# Side-chain swaps in a minibinder against a Cystobacterineae inclusion body protein

Target sequence: MADTENTANVLIVVDAENLYLDYQGKFSTDSNHPVDLGEPTPYVYMFIRYDEMLSGQATDDLNIVVNTNNNIRWRITSLTGNTRFSVALNGCDILRGEGCITSPILIEPTVTVPLPSVHGNQVTVDSKQTYKDAYFQATAVNPTTTPLVYTFTFALANNDGNILSYFSWDPKITITA

Starting binder sequence: GKVWRELTEDEIREYLKAVKAGALKPVNLTFLNPNFNFQVVEFFDQDDELVAKLYYNPPTDSPKLFYLEEEN

The two are predicted to dock like this:
Amino acid sequence: MADTENTANVLIVVDAENLYLDYQGKFSTDSNHPVDLGEPTPYVYMFIRYDEMLSGQATDDLNIVVNTNNNIRWRITSLTGNTRFSVALNGCDILRGEGCITSPILIEPTVTVPLPSVHGNQVTVDSKQTYKDAYFQATAVNPTTTPLVYTFTFALANNDGNILSYFSWDPKITITA
Amino acid sequence: GKVWRELTEDEIREYLKAVKAGALKPVNLTFLNPNFNFQVVEFFDQDDELVAKLYYNPPTDSPKLFYLEEEN
């Protein structure tokens, strides 16, 4: 069950370094025709809180479970945190279950967050950083009878900001009353 | 006691593969502060011991996966 905070948060981690190496010669810079990563793909790892996961933790085919009126937020990062290659969500289409969630939209708030650091034998949170966050958000509006299937597209970029390719994969959502 | 250190890219990849294989279980994906939008994944072994944490920070930092090591 999702908690009383009314928001389910999905973290997507991409093995961008191996994706870059393995897809040389196969890139697409047309966001309307992303490279389909297929099922399964070893390059995408999806995470949610355990009590919001129906199946597929740490896989590309995560099936989350949320209640109607819950918000869903998706954030993406590379395995190294965008230090060599950057990833960014670009767009989302509903393949099955149209009408059960609102269309996901990009939200870019400015936020101030604590930074974790390691001090000897402790992980502490003793400094802060202000940055521009970015996530896609949708709201669950109707229960599903079979899991909703959606396609997310993300861009792979180098650290100069040049888009190298767009890629897509198809995970799942289950919605309960 | 045990000490946390940052993991290399290859070590992080091996932890993620272990979760896929069922050798580790991620139990928590939580915010460290409910007013912030970053997430932490905690990884537990078969004896329910916490062995690693993945801290997702905003775009200027990598995901940081810390491993509990024995004291040197």

The target is an inclusion body protein from Cystobacterineae, or possibly one domain of it. The 72-residue binder lays its helix across target D15, Y45, F47 and L79, while its strands and loops reach target L11, T77 and the stretch from V113 to Y131. All structures and binding effects are computed, not measured.

Each step applies one or more swaps to the running best, initially the starting binder. Target residues are labelled as such; all others are the binder's.

## 1. N37->R + F38->V

Loop residue N37 hydrogen-bonds to target R75 and D133, while F38 in strand 3 has no stable partner. The variant is predicted to bind on par with the running best. R37 loses both bonds and sits near the like-charged target R73, and V38 stays unengaged. The contacts do not explain why this costs so little. Neither swap is kept.

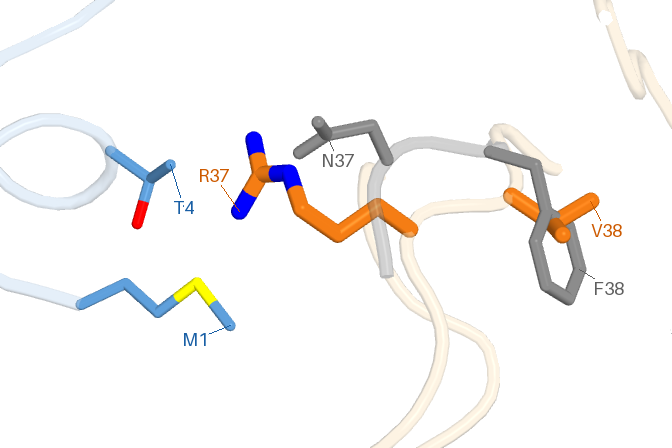
N37->R + F38->V near target M1 and T4, with the old binder overlaid on the new pose (old side chains gray, new ones orange, target residues blue). Here and below, any dashes link polar atoms that lie close in one sampled model; the text follows the consensus of the predictions, so the two can differ.

## 2. F31->I + D61->F

F31 in strand 2 makes no lasting contact, and D61 in strand 5 grazes target G81 and L115. The pair leaves predicted binding essentially unmoved. F61 rests on target P116 and I31 remains free; the extra nonpolar contact seems to add little. Both swaps are dropped.

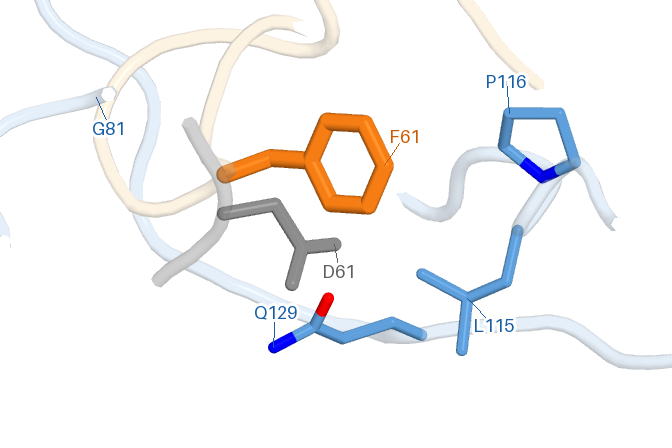
D61->F with target G81, L115, P116 and Q129.

## 3. K20->I + Y55->W + P63->M

Helix residue K20 lies against target Y45 and T59, Y55 in strand 4 against target P116 and V123, and P63 in strand 5 against target T77 and L79 to G81. In the model, the combination appears to compromise binding and is discarded. No reliable bound arrangement emerges, so the loss cannot be traced to a particular contact or swap.

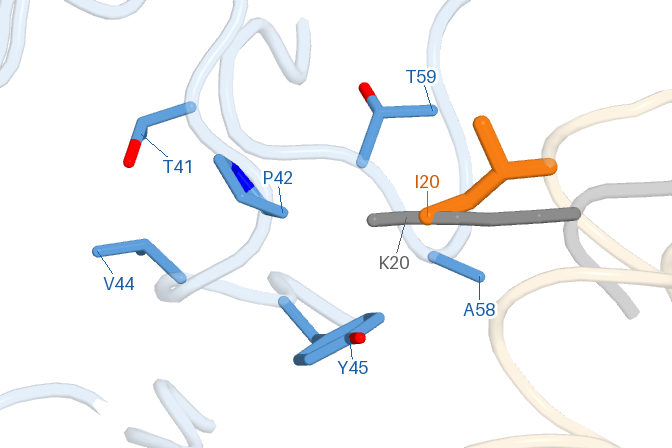
K20->I with target T41, V44, Y45 and T59.

## 4. K20->R + F36->P

K20 touches target Y45 and T59, and loop residue F36 covers target V113 and P114. The computed verdict is beneficial, making this the running best. The binder shifts, and R20 adds hydrogen bonds to the backbone of target T41, V44 and A58. P36 only brushes the target, but V27 now meets target F47 and Q57. Either arginine's extra donors or a stiffer loop could underlie the gain.

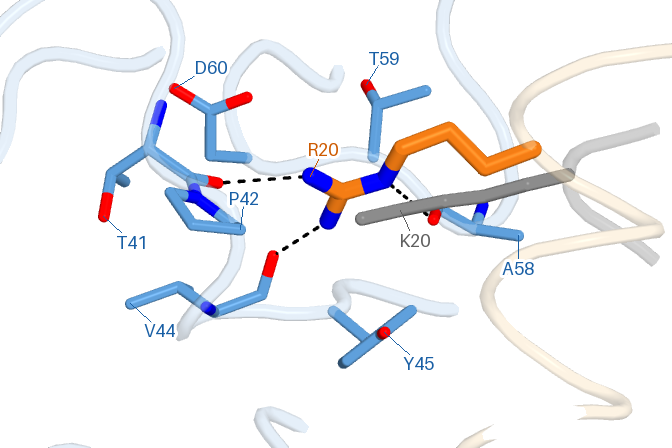
K20->R with target T41, V44, Y45, A58 and T59.

## 5. F38->I + Y55->F

F38 and Y55 now both contact target V118 and V123, with F38 also on target P116. Predicted binding after the swaps is worse than that of the running best, which stands. Neither new residue holds a contact, and hydrogen bonds to the backbone of target P114 and P116 disappear. Removing a ring and a hydroxyl together probably loosens the grip on this largely nonpolar stretch.

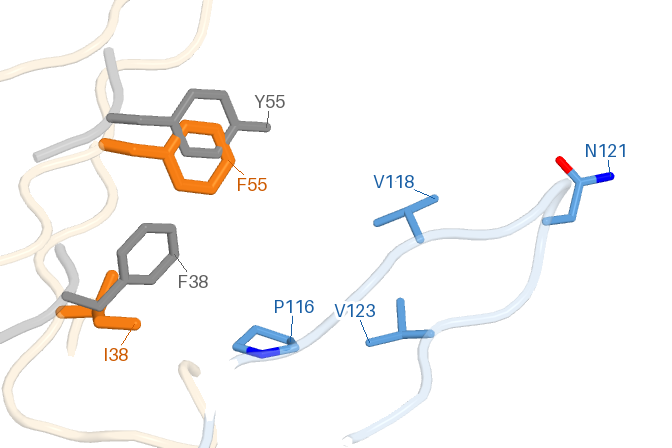
F38->I + Y55->F with target P116, V118, N121 and V123.

## 6. Q39->W + Y56->L

Q39 in strand 3 skims target N9, L11 and R75, while Y56 in strand 4 sits on target L11 and T77. The pair is predicted to disfavor binding and is not retained. W39 covers target N9 to L11, but L56 loses target T77 and the binder moves, detaching V27 from target F47 and Q57. Added bulk at 39 or shorter reach at 56 may be responsible.

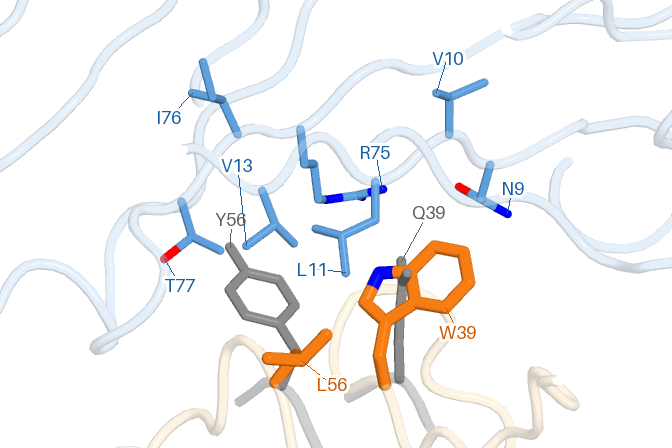
Q39->W + Y56->L with target N9, V10, L11 and T77.

## 7. P63->L

P63 rests against target S78 and L79. With leucine here, the design is expected to bind better than the running best and replaces it. L63 bridges target V13 and L79, suggesting that its branched side chain fills this hydrophobic patch better than the compact proline. Methionine in step 3 came with other swaps and offers no clean comparison.

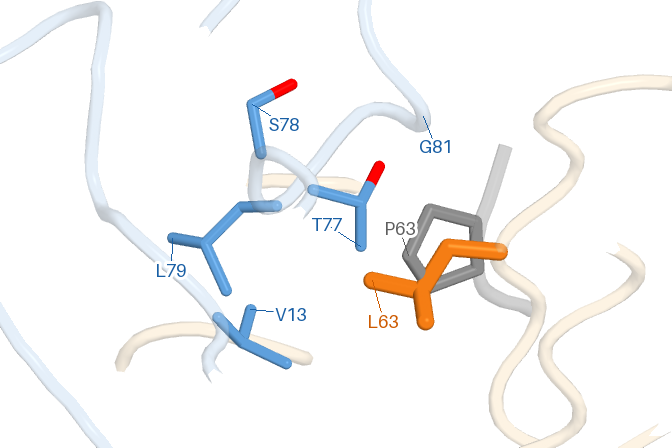
P63->L with target V13, S78 and L79.

## 8. V27->A

V27 in strand 2 touches target Q57 and hydrogen-bonds to it through its own backbone. The swap pushes modelled binding neither up nor down to any real extent, and valine stays. A27 preserves the bond and contacts target F47, so the main chain may matter more here than side-chain size.

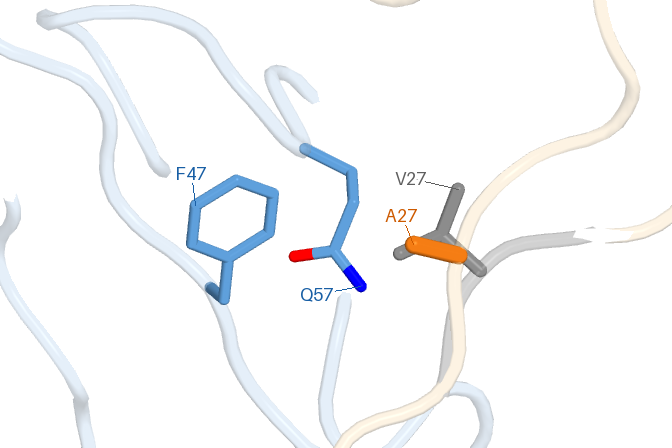
V27->A with target F47 and Q57.

## 9. Y56->M

Y56 spans target L11 and T77. According to the prediction, this swap severely compromises binding, so tyrosine remains. M56 still reaches both residues and adds target R75, yet the binder shifts and loses contacts with target Q57, P114 and V123. The rigid aromatic ring plausibly sets the binder's orientation, which also fits the movement seen with leucine in step 6.

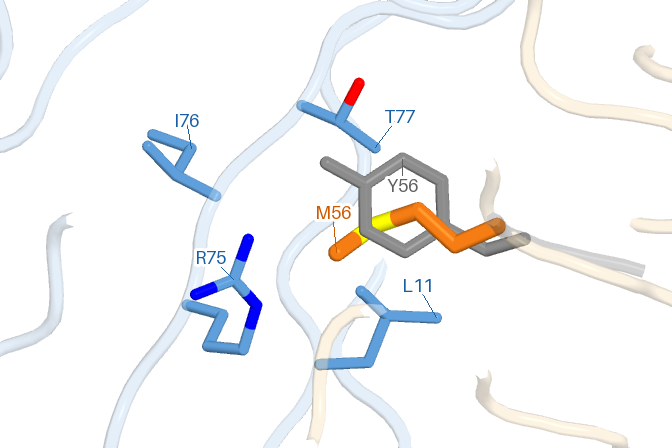
Y56->M with target L11, R75, I76 and T77.

## 10. R20->K + P26->R

R20 hydrogen-bonds to target Y45 and the backbone of target P42, while P26 in strand 2 scarcely reaches target Y50. The predicted effect is beneficial, and both swaps carry forward. K20 bonds to the backbone of target T41 and V44, and R26 lies against target Y50. Arginine pairs well with aromatic rings, a possible source of the gain, although neither swap is tested alone.

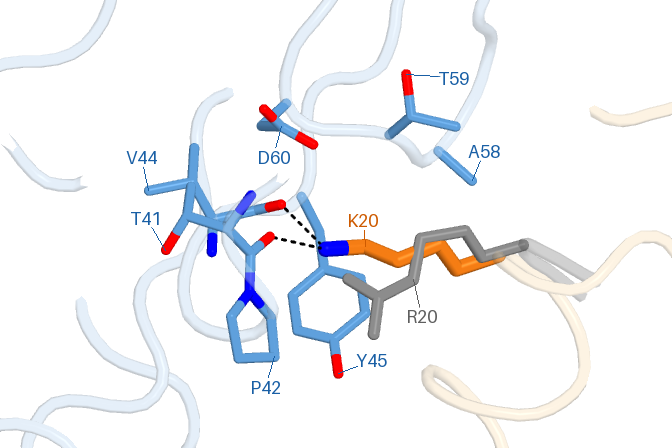
R20->K with target T41, P42, V44 and Y45.

## 11. L29->D + F66->V

L29 in strand 2 contacts target N9 to L11, F47 and I48, pairing backbone to backbone with the last. F66 in strand 5 touches target V118, G120 and N121. Computed binding is on par with that of the running best, which is retained. Both smaller residues give up packing, but D29 keeps the backbone bond, which may be what counts at this position.

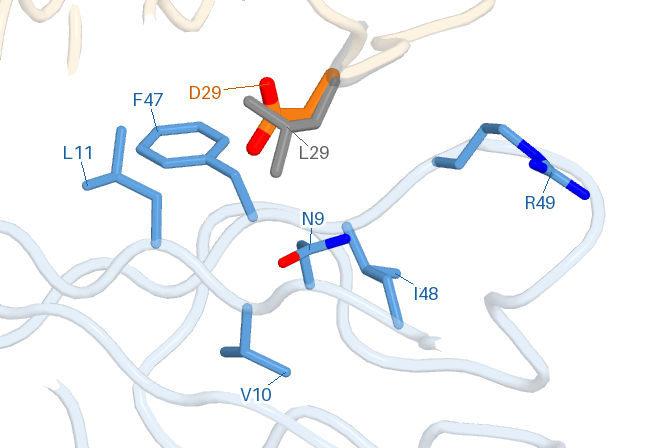
L29->D with target N9, L11, F47 and I48.

## 12. L29->Y + F38->M

L29 is paired with target I48, and F38 leans on target L115 and P116. These swaps have a roughly neutral predicted influence and are set aside. Y29 keeps leucine's contacts and adds a backbone bond to target R49, while M38 holds only target P116. Position 29 seems tolerant as long as the strands pair.

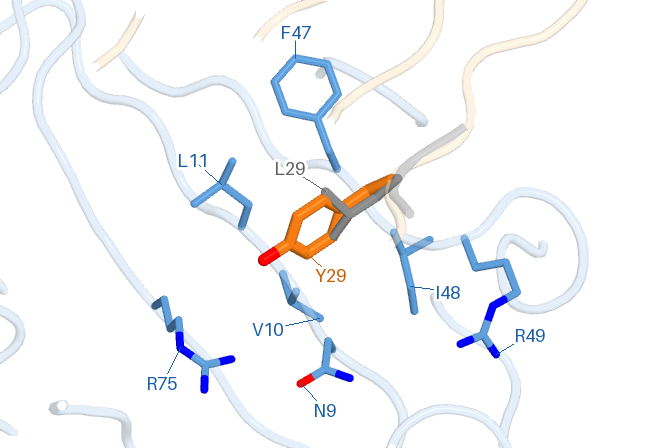
L29->Y with target N9, F47, I48 and R49.

## 13. E9->L + K20->R + L29->H

Helix residue E9 touches target T80 near the like-charged target E17. K20 bonds to the backbone of target T41 and V44, and L29 to that of target I48. The variant is expected to bind about as well as the running best and is not adopted. L9 removes the repulsion and meets target L79, but L63 loses that contact, perhaps offsetting any benefit. R20 switches to the backbone of target P42, and H29 preserves the strand pairing.

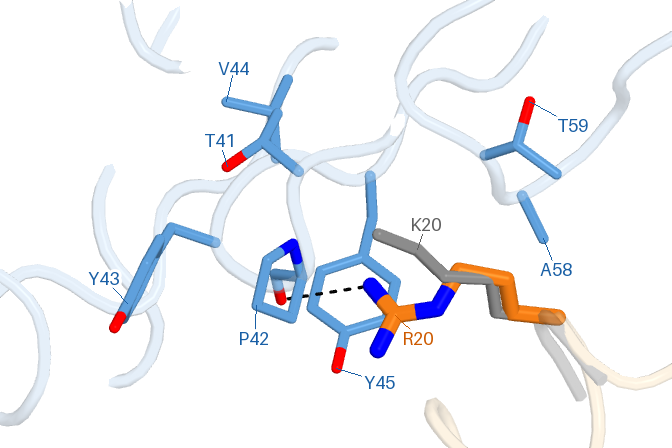
K20->R with target P42, Y45, A58 and T59.

## 14. P36->Q + N37->R + P58->A

All three sit in loops. P36 grazes target T4, N37 hydrogen-bonds to target Y131, and P58 brushes target R75 and D133. Together the swaps push predicted binding upward and enter the running best. Q36 hydrogen-bonds to target N9, and A58 contacts target R75. R37 retains the bond to target Y131 and forms salt bridges with target D3 and D133, despite nearby target R73 and R75. Those bridges are absent in step 1, so arginine's value probably depends on the surrounding loops and the binder's placement.

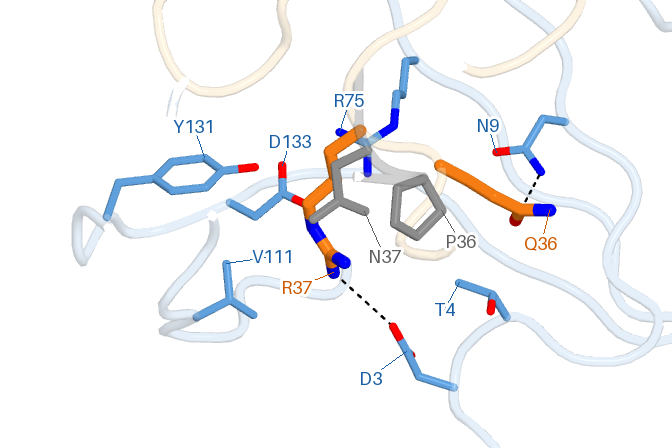
P36->Q + N37->R with target D3, N9, Y131 and D133.

## 15. V27->A + L29->V + P59->N

V27 contacts target F47 and Q57, L29 pairs with target I48, and loop residue P59 rests on target Y131. Modelled binding is worse than that of the running best, and the swaps are rejected. N59 gains a hydrogen bond to target Y131, but V29 loses the backbone pairing and contact with target N9 and L11. A27 keeps its bond to target Q57 and is neutral alone in step 8, so the broken pairing or the missing proline is the likelier cause.

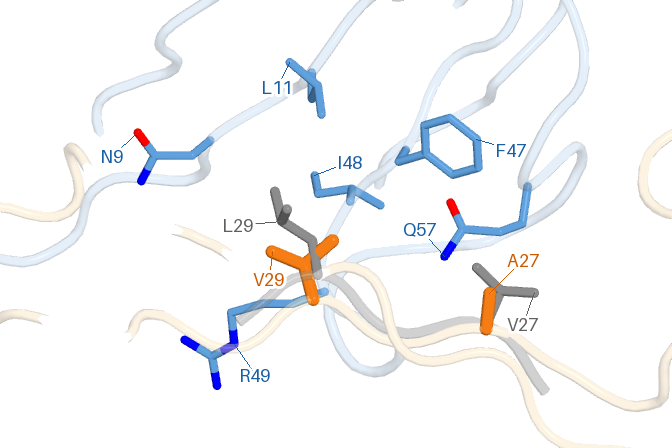
V27->A + L29->V with target F47, I48, R49 and Q57.

## The best design and what the target favors

The overall best comes from step 14 and is predicted to bind far better than the start. Its net swaps are P26->R + F36->Q + N37->R + P58->A + P63->L.

Final binder sequence: GKVWRELTEDEIREYLKAVKAGALKRVNLTFLNPNQRFQVVEFFDQDDELVAKLYYNAPTDSLKLFYLEEEN

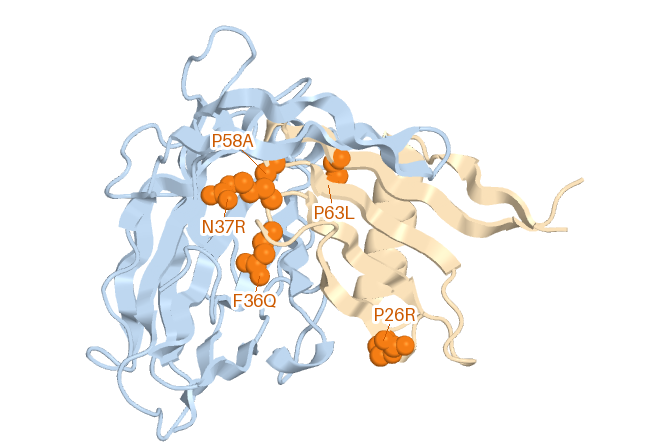
The final complex, with the target pale blue, the binder pale orange and side chains that differ from the start as orange spheres.

The predictions most clearly favor tyrosine at 56, over target L11 and T77, and leucine at 63, by target L79; single swaps support both. Combined swaps suggest lysine or arginine at 20 to bond with the target backbone, arginine at 26 against target Y50, and Q36, R37 and A58 as a set facing the polar patch around target D3, N9, R75 and D133.

Position 29 accepts varied side chains in designs that keep its backbone paired with target I48. The changes to avoid are aliphatic or flexible replacements for Y56, trimming F38 and Y55 together, and combinations that break that strand pairing. Extra local contacts alone often bring no predicted gain, especially when contacts elsewhere are lost.